Researcher: The binder covers a largely helical patch of a bacterial polymerase beta nucleotidyltransferase domain-containing protein, where aromatic and leucine side chains lie between charged ones.

The target sequence is: MRDVISRIPPRYRRDIKRAIKILKEEGCTEIFLFGSLVEGDIREDSDIDLAIRGCPPDKYFHILGKLLLELDHSVDLVNLDREDAFAKHLEREGSLVYVS

The starting minibinder, 73 residues long, is: SRRERMERRVREIKEEFLVKFFENHANYLRALRRLEENGEATDANREAVFDEFAGKHAEIASEFRRAMREARQ

Folding the sequences together gives this model.
């Protein structure tokens, strides 16, 4: 938990903080990191991979667009409430790190 | 200065793509509303509409990333 986040470069941490603010303002109740940022394989062009719960489902593309515009890094956003195949895989076998 | 020109260009790109992202979102909502009005709002139909607009979003995002890379050269 703390060790994973502390290994994330400051430039990514700044964007993660911005993303949390935006997601909470839009109504999301739980926010997680996954992917290369938490697995330790961080490259210069790594995406910020976020998973969320509790957001109004009709806001997905609005939120995704806002994140893309406001953050310096590329963002991937998975809504766990959709329960599609990838969301189910991520919950079952992914490394989700709760961040808010 | 070069920095000032880059910052102005970045702002212009963000303003342009803000419109594109909002338009895609608005079109998605309109498509969902059409399903409800037609009595066709099944889970399968909603997922198909979502997938269509996810594809359109990915195209817009790809264009945005390219424009941002060019502005920062």
């Amino acid at each position: 938990m703390r060790d994973v986040i502390s290994r994330i470069p400051p430039r990514y941490r700044r964007d993660i903080k911005r993303a949390i603010k935006i997601l909470k303002e839009e109504g999301c109740t739980e926010i997680f990191l996954f992917g290369s940022l938490v697995e330790g394989d961080i490259r210069e062009d790594s995406d910020i991979d976020l998973a969320i719960r509790g957001c109004p489902p009709d806001k997905y593309f609005h939120i995704l667009g806002k994140l893309l515009l406001e953050l310096d890094h590329s963002v991937d956003l998975v809504n766990l409430d959709r329960e599609d195949a990838f969301a189910k895989h991520l919950e079952r076998e992914g490394s989700l790190v709760y961040v808010s | 200065s070069r920095r000032e020109r880059m910052e102005r260009r970045v702002r212009e790109i963000k303003e342009e793509f803000l419109v594109k992202f909002f338009e895609n979102h608005a079109n998605y909502l309109r498509a969902l509303r059409r399903l409800e009005e037609n009595g066709e709002a099944t889970d399968a139909n909603r997922e198909a509409v979502f997938d269509e607009f996810a594809g359109k979003h990915a195209e817009i995002a790809s264009e945005f990333r390219r424009a941002m890379r060019e502005a920062r050269q």

How do they meet?

Modeller: All structures and outcomes here are computed predictions, untested by experiment. The binder's first helix runs from target Leu69 past His62 to Asp58. Its second lies against target Tyr60, Phe61, Leu64 and Leu68, reaching Arg82 and the loop residue Ser74. Each candidate makes one swap in the current lead, initially this starting design, and is compared with it.

Researcher: Binder Ala54, in the second helix, rests against target Phe61. Does A54Y make a weaker binder?

Modeller: Not weaker, just about equivalent in the prediction, so alanine stays. The tyrosine reaches target Tyr60 as well as Phe61, but the added contact brings no evident benefit.

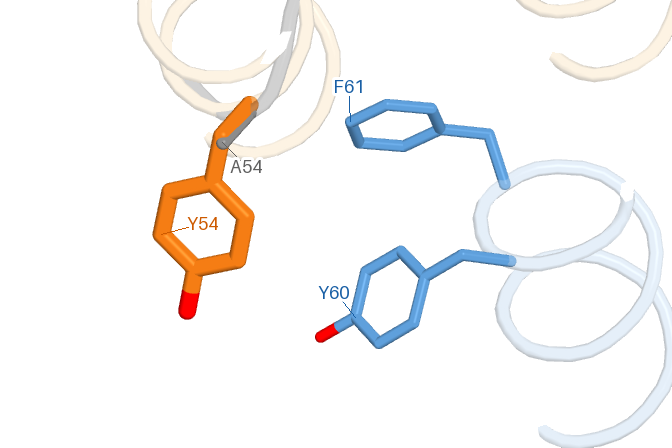
A54Y beside target Tyr60 and Phe61, with the old side chain gray, the new one orange and target residues blue. Here and below, any dashes link polar atoms that lie close in one sampled model; the text follows the consensus of the predictions, so the two can differ.

Researcher: Binder His25, in the first helix, touches target Lys59 and His62 and hydrogen-bonds to the latter's backbone. Does H25Y reduce affinity?

Modeller: Yes, predicted affinity decreases. The candidate has no reliable placement on the target, so I can only infer that the larger ring fits poorly where histidine meets the backbone.

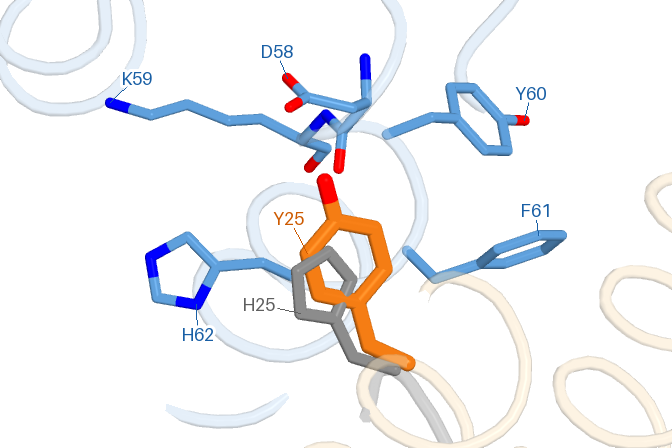
H25Y laid onto the current lead's pose, with target Asp58 through His62.

Researcher: Binder Lys14, in the first helix, lies against target Leu69. What consequence does K14W have for binding?

Modeller: Binding is predicted to become much weaker. The new contacts are uncertain, but a rigid indole may not fit where a flexible, charged lysine can bend toward water.

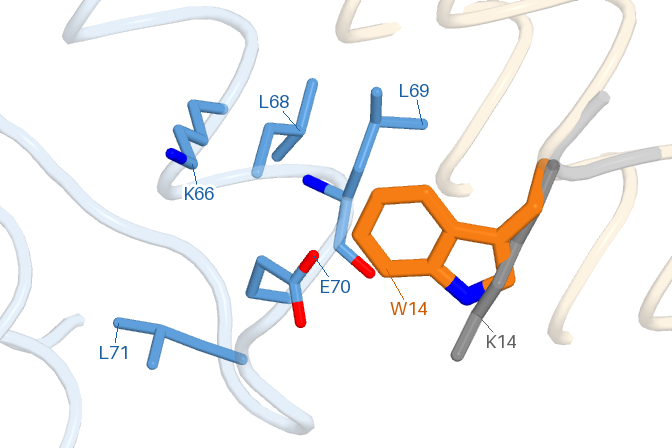
K14W laid onto the current lead's pose, near target Lys66, Leu69 and Glu70.

Researcher: H25R replaces the binder histidine beside target Lys59 and His62. Is it likely to hurt the interaction?

Modeller: Yes, it is expected to hurt. No dependable bound arrangement emerges. Arginine may be too long for this spot, and its positive charge would sit near target Lys59.

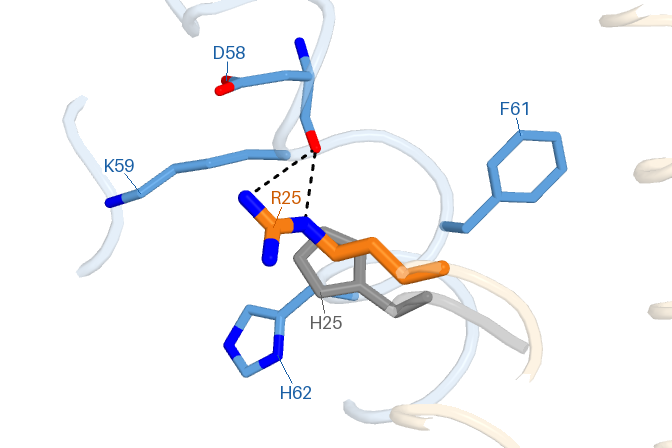
H25R with target Asp58, Lys59, Phe61 and His62.

Researcher: Binder Leu29, further along the first helix, contacts target Asp58. Should I prioritize L29F?

Modeller: No, deprioritize it, as predicted binding falls. Where the phenylalanine would sit is unclear, though a broad, nonpolar ring may be awkward against this charged edge of the site.

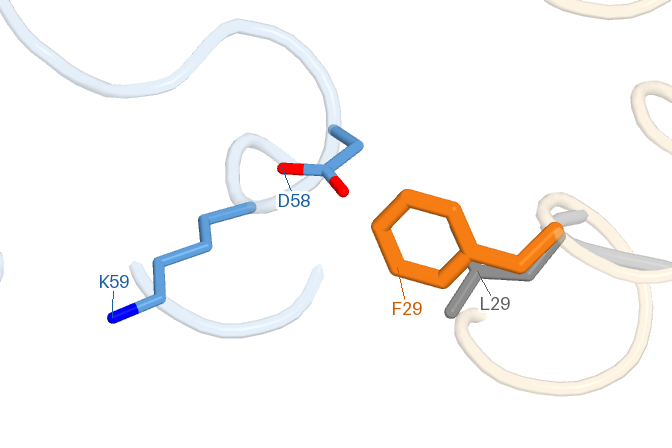
L29F laid onto the current lead's pose, beside target Asp58 and Lys59.

Researcher: Binder Arg65, in the second helix, hydrogen-bonds to target Ser74. Would R65Y tighten or loosen the grip?

Modeller: Neither, by the prediction, so arginine stays. Tyrosine lies against target Leu68 and Ser74 and hydrogen-bonds to the backbone of Val75, probably trading one way of holding the loop for another of similar worth.

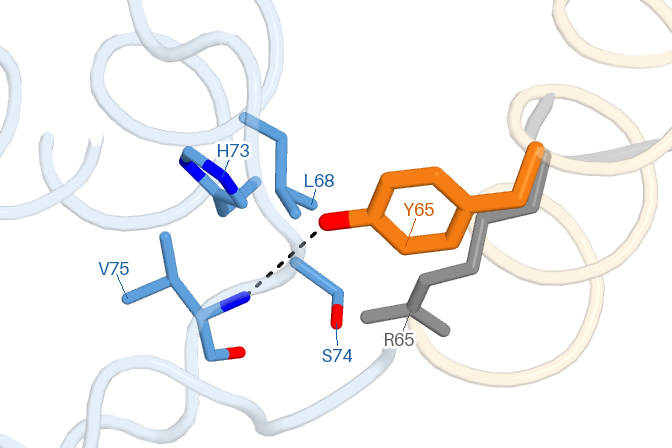
R65Y with target Leu68, His73, Ser74 and Val75.

Researcher: Does H25F, replacing the binder histidine that bonds to the backbone of target His62, make a weaker binder?

Modeller: Yes, a weaker binder is predicted, and its position on the target is unresolved. Phenylalanine's side chain cannot form that hydrogen bond and, like tyrosine and arginine, is larger than histidine, so bulk may be the shared problem.

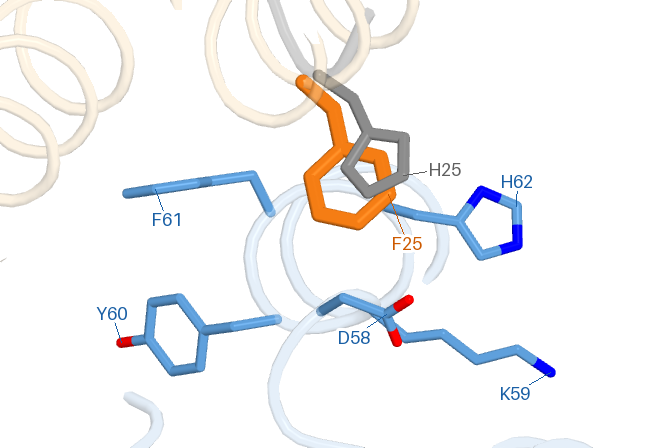
H25F laid onto the current lead's pose, with target Asp58 through His62.

Researcher: Binder Glu47, in the second helix, only grazes target Arg82. Does E47D reduce affinity?

Modeller: No, computed affinity seems steady, and glutamate stays. The shorter aspartate forms a salt bridge with target Arg82, but pairing charges means shedding water, which may cancel the gain.

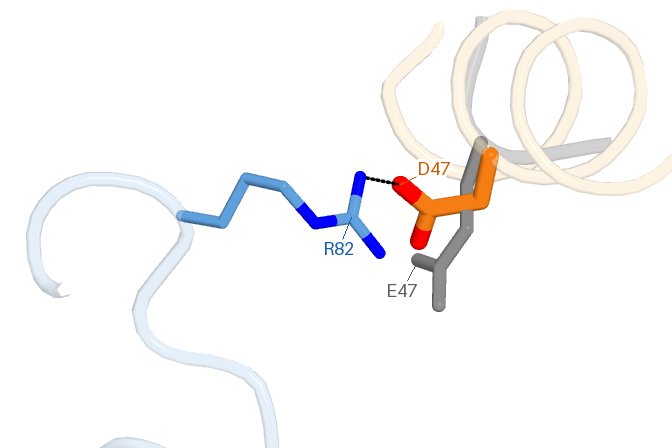
E47D beside target Arg82.

Researcher: Binder Phe50, in the second helix, nestles against target Tyr60, Phe61 and Arg82. What does F50A do to binding?

Modeller: Modelled binding becomes weaker. There is no trustworthy structure to inspect, but a methyl group presumably cannot replace a ring that spans the target's aromatic pair and arginine.

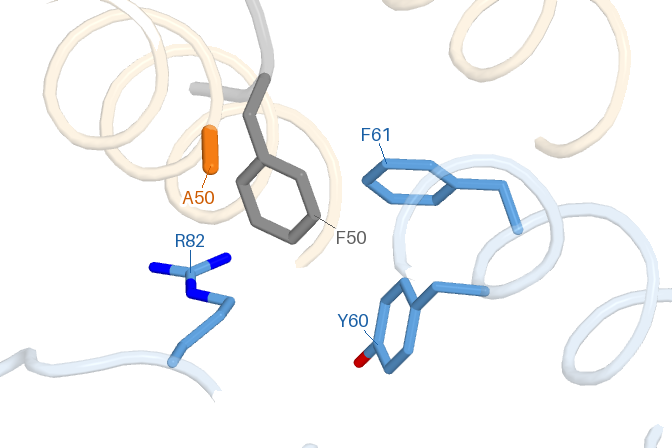
F50A with target Tyr60, Phe61 and Arg82.

Researcher: Binder Phe53, one helical turn along, also contacts target Phe61. Is F53T likely to hurt the interaction?

Modeller: No, it is predicted to help, and this candidate becomes the current lead. Threonine still touches target Phe61, while binder Lys14 eases off target Leu69 and binder His25 leaves target Lys59. Those contacts don't explain the gain, although a smaller residue might relieve crowding around target Phe61.

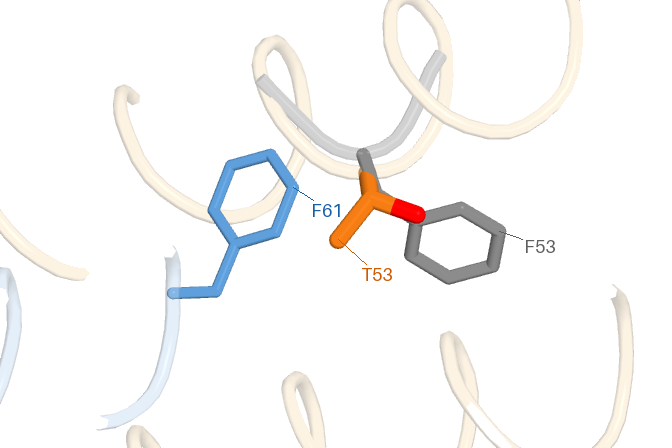
F53T beside target Phe61.

Researcher: With F53T carried forward, binder Glu47 still only brushes target Arg82. Should I prioritize E47D in this setting?

Modeller: There is no particular reason to, since predicted binding is about the same. The salt bridge to target Arg82 forms again and apparently adds little, so the swap is left out.

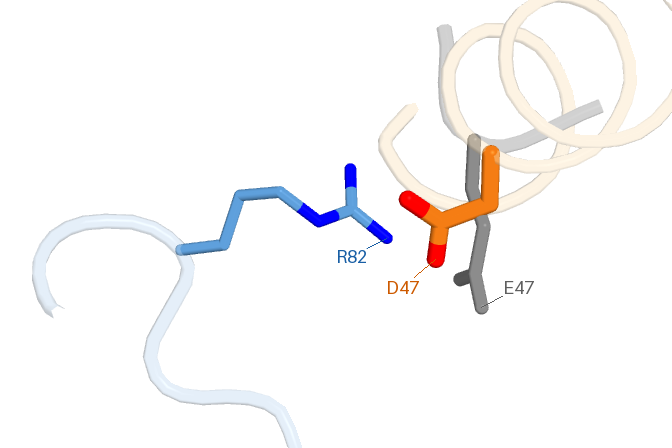
E47D in the F53T background, beside target Arg82.

Researcher: Binder Asp51, in the second helix, has no consistent contact with the target. Would D51F tighten or loosen the grip?

Modeller: It is predicted to loosen it greatly. The ring merely skims target Arg82. Meanwhile, target Leu69 loses binder Phe21 and picks up binder Lys14 and Phe17. The swap may shift the binder's seating while leaving a nonpolar ring mostly exposed.

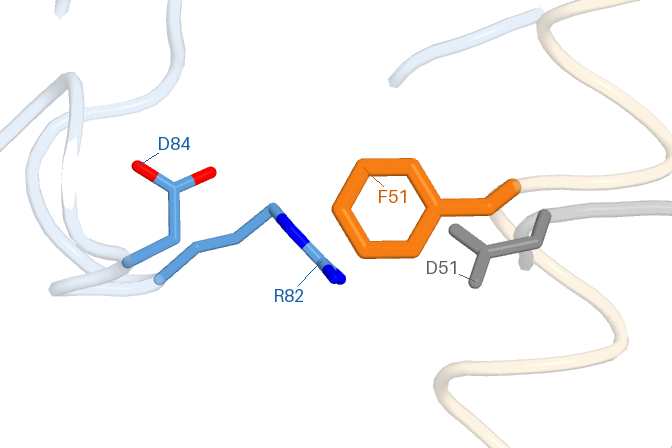
D51F with target Arg82 and Asp84.

Researcher: F50L puts leucine where the binder's ring meets target Tyr60, Phe61 and Arg82. Is that a weaker binder?

Modeller: Yes, far weaker in the prediction, with no convincing bound position. Taken with the alanine result, this suggests that being nonpolar is insufficient here and that a flat aromatic face matters.

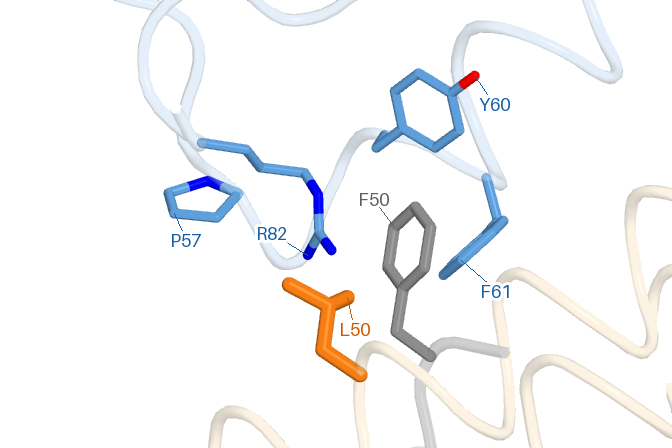
F50L with target Pro57, Tyr60, Phe61 and Arg82.

Researcher: Binder Lys14 now makes only glancing contact with target Leu69. Does K14F reduce affinity?

Modeller: Yes, predicted affinity drops sharply, and the contacts cannot be assigned reliably. As with tryptophan, a bulky aromatic seems a poor substitute for flexible, charged lysine, even with a target leucine nearby.

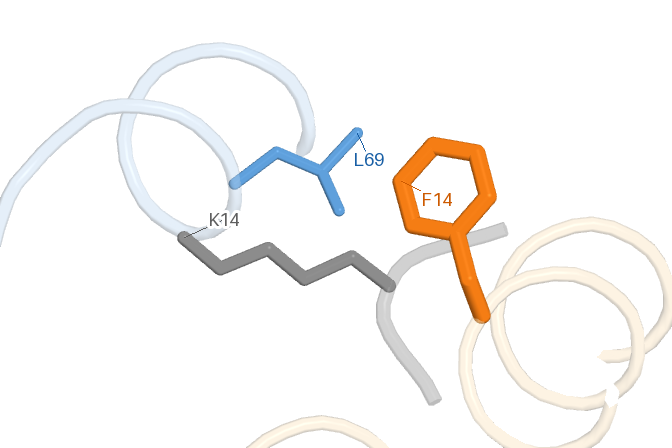
K14F beside target Leu69.

Researcher: Binder His57, in the second helix, sits against target Phe61 and Leu64. What consequence does H57F have?

Modeller: Computed binding becomes much weaker. Phenylalanine touches target Leu64 and Leu68 but leaves Phe61. Binder Phe21 loses target Leu68 and Leu69, and binder His25 loses its packing against target His62. Binder Lys14 and Phe17 gain target Leu69, with the latter also reaching target Gly65. The larger, rigid ring plausibly pushes the first helix out of position.

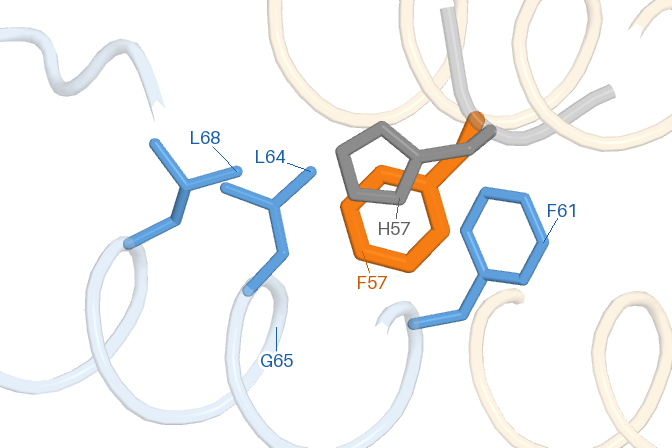
H57F with target Phe61, Leu64, Gly65 and Leu68.

Researcher: Binder Leu18, in the first helix, presses against target Leu69. Is L18A likely to hurt the interaction?

Modeller: No, it is expected to help a great deal, and it joins F53T in the current lead. Alanine hardly reaches target Leu69, but binder Lys14 now hydrogen-bonds to that residue's backbone. Trimming the side chain may let the helix settle more comfortably.

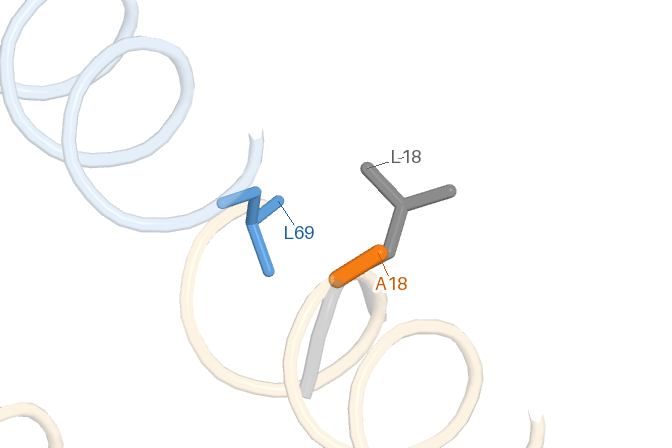
L18A beside target Leu69.

Researcher: In this lead, binder His25 contacts target Phe61 and His62. Should I prioritize H25D?

Modeller: Not particularly, as modelled binding is essentially unchanged, so histidine stays. Aspartate keeps those contacts and hydrogen-bonds to the backbone of target His62. Set beside the larger replacements, it suggests that this position suits compact, polar side chains.

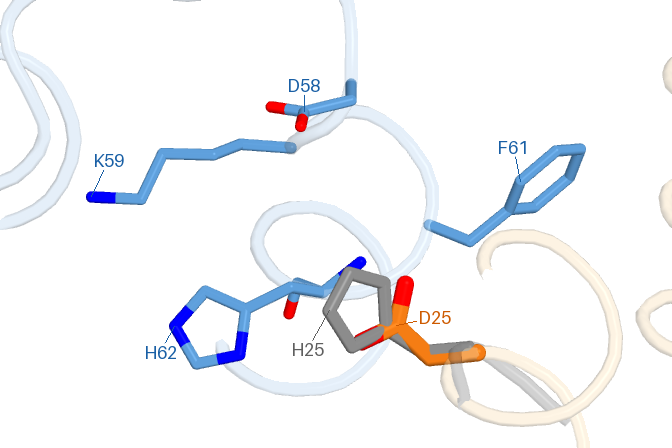
H25D with target Asp58, Lys59, Phe61 and His62.

Researcher: Binder His57 now touches target Phe61, Leu64 and Leu68. Would H57M tighten or loosen the grip?

Modeller: Tighten it, according to the prediction, so the swap enters the current lead. Methionine lies against target Phe61 and Leu64, while binder Lys14 loses its hydrogen bond to target Leu69. The gain may come from fit, since a flexible, nonpolar chain can mould to this surface as rigid phenylalanine apparently cannot.

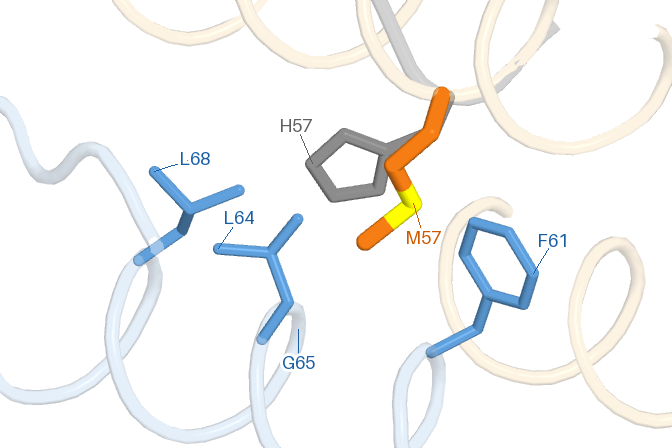
H57M with target Phe61, Leu64, Gly65 and Leu68.

Researcher: Binder Phe50 still meets target Tyr60, Phe61 and Arg82. Does F50Y make a weaker binder?

Modeller: Not weaker, just equivalent as modelled, so phenylalanine stays. Tyrosine keeps target Phe61 and Arg82 but loses Tyr60. Binder Lys14 regains packing and a backbone hydrogen bond with target Leu69, and binder Tyr28 reaches target Asp58. Keeping the aromatic ring probably preserves what alanine and leucine lack.

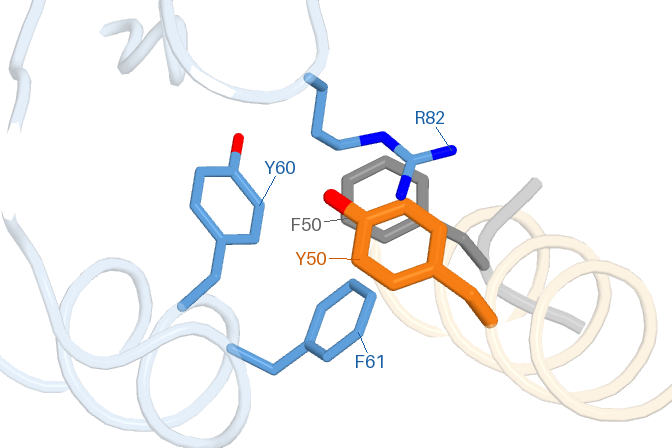
F50Y with target Tyr60, Phe61 and Arg82.

Researcher: Which candidate ranks highest overall?

Modeller: The one carrying F53T, L18A and H57M. It is predicted to bind far better than the start, and its interface is modelled with confidence.

Its sequence is: SRRERMERRVREIKEEFAVKFFENHANYLRALRRLEENGEATDANREAVFDETAGKMAEIASEFRRAMREARQ

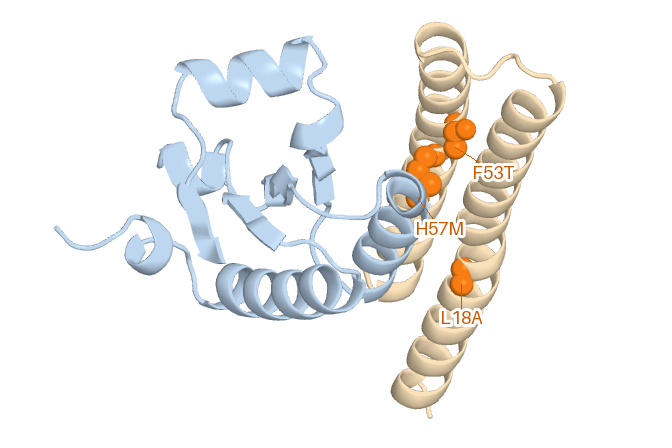
The whole final complex, with the target pale blue, the binder pale orange and the L18A, F53T and H57M side chains as orange spheres.

Researcher: What does this target want from a binder?

Modeller: The predictions favor close but uncrowded cover of its nonpolar helix face. Target Phe61 is the hub, surrounded by binder His25, Tyr28, Phe50, Thr53, Ala54 and Met57. Binder Phe21 covers target Gly65, Leu68 and Leu69, with binder Ala18 and Phe64 also meeting that last leucine.

On the binder, they favor an aromatic ring at 50, a flexible nonpolar chain at 57, a compact polar residue at 25, and small residues at 18 and 53. They disfavor aromatics at 14, phenylalanine at 29, 51 or 57, larger residues at 25, and alanine or leucine at 50. Extra contacts from 47, 54 or 65 leave predicted binding about the same, so how well a side chain fits appears to matter more than how much it touches.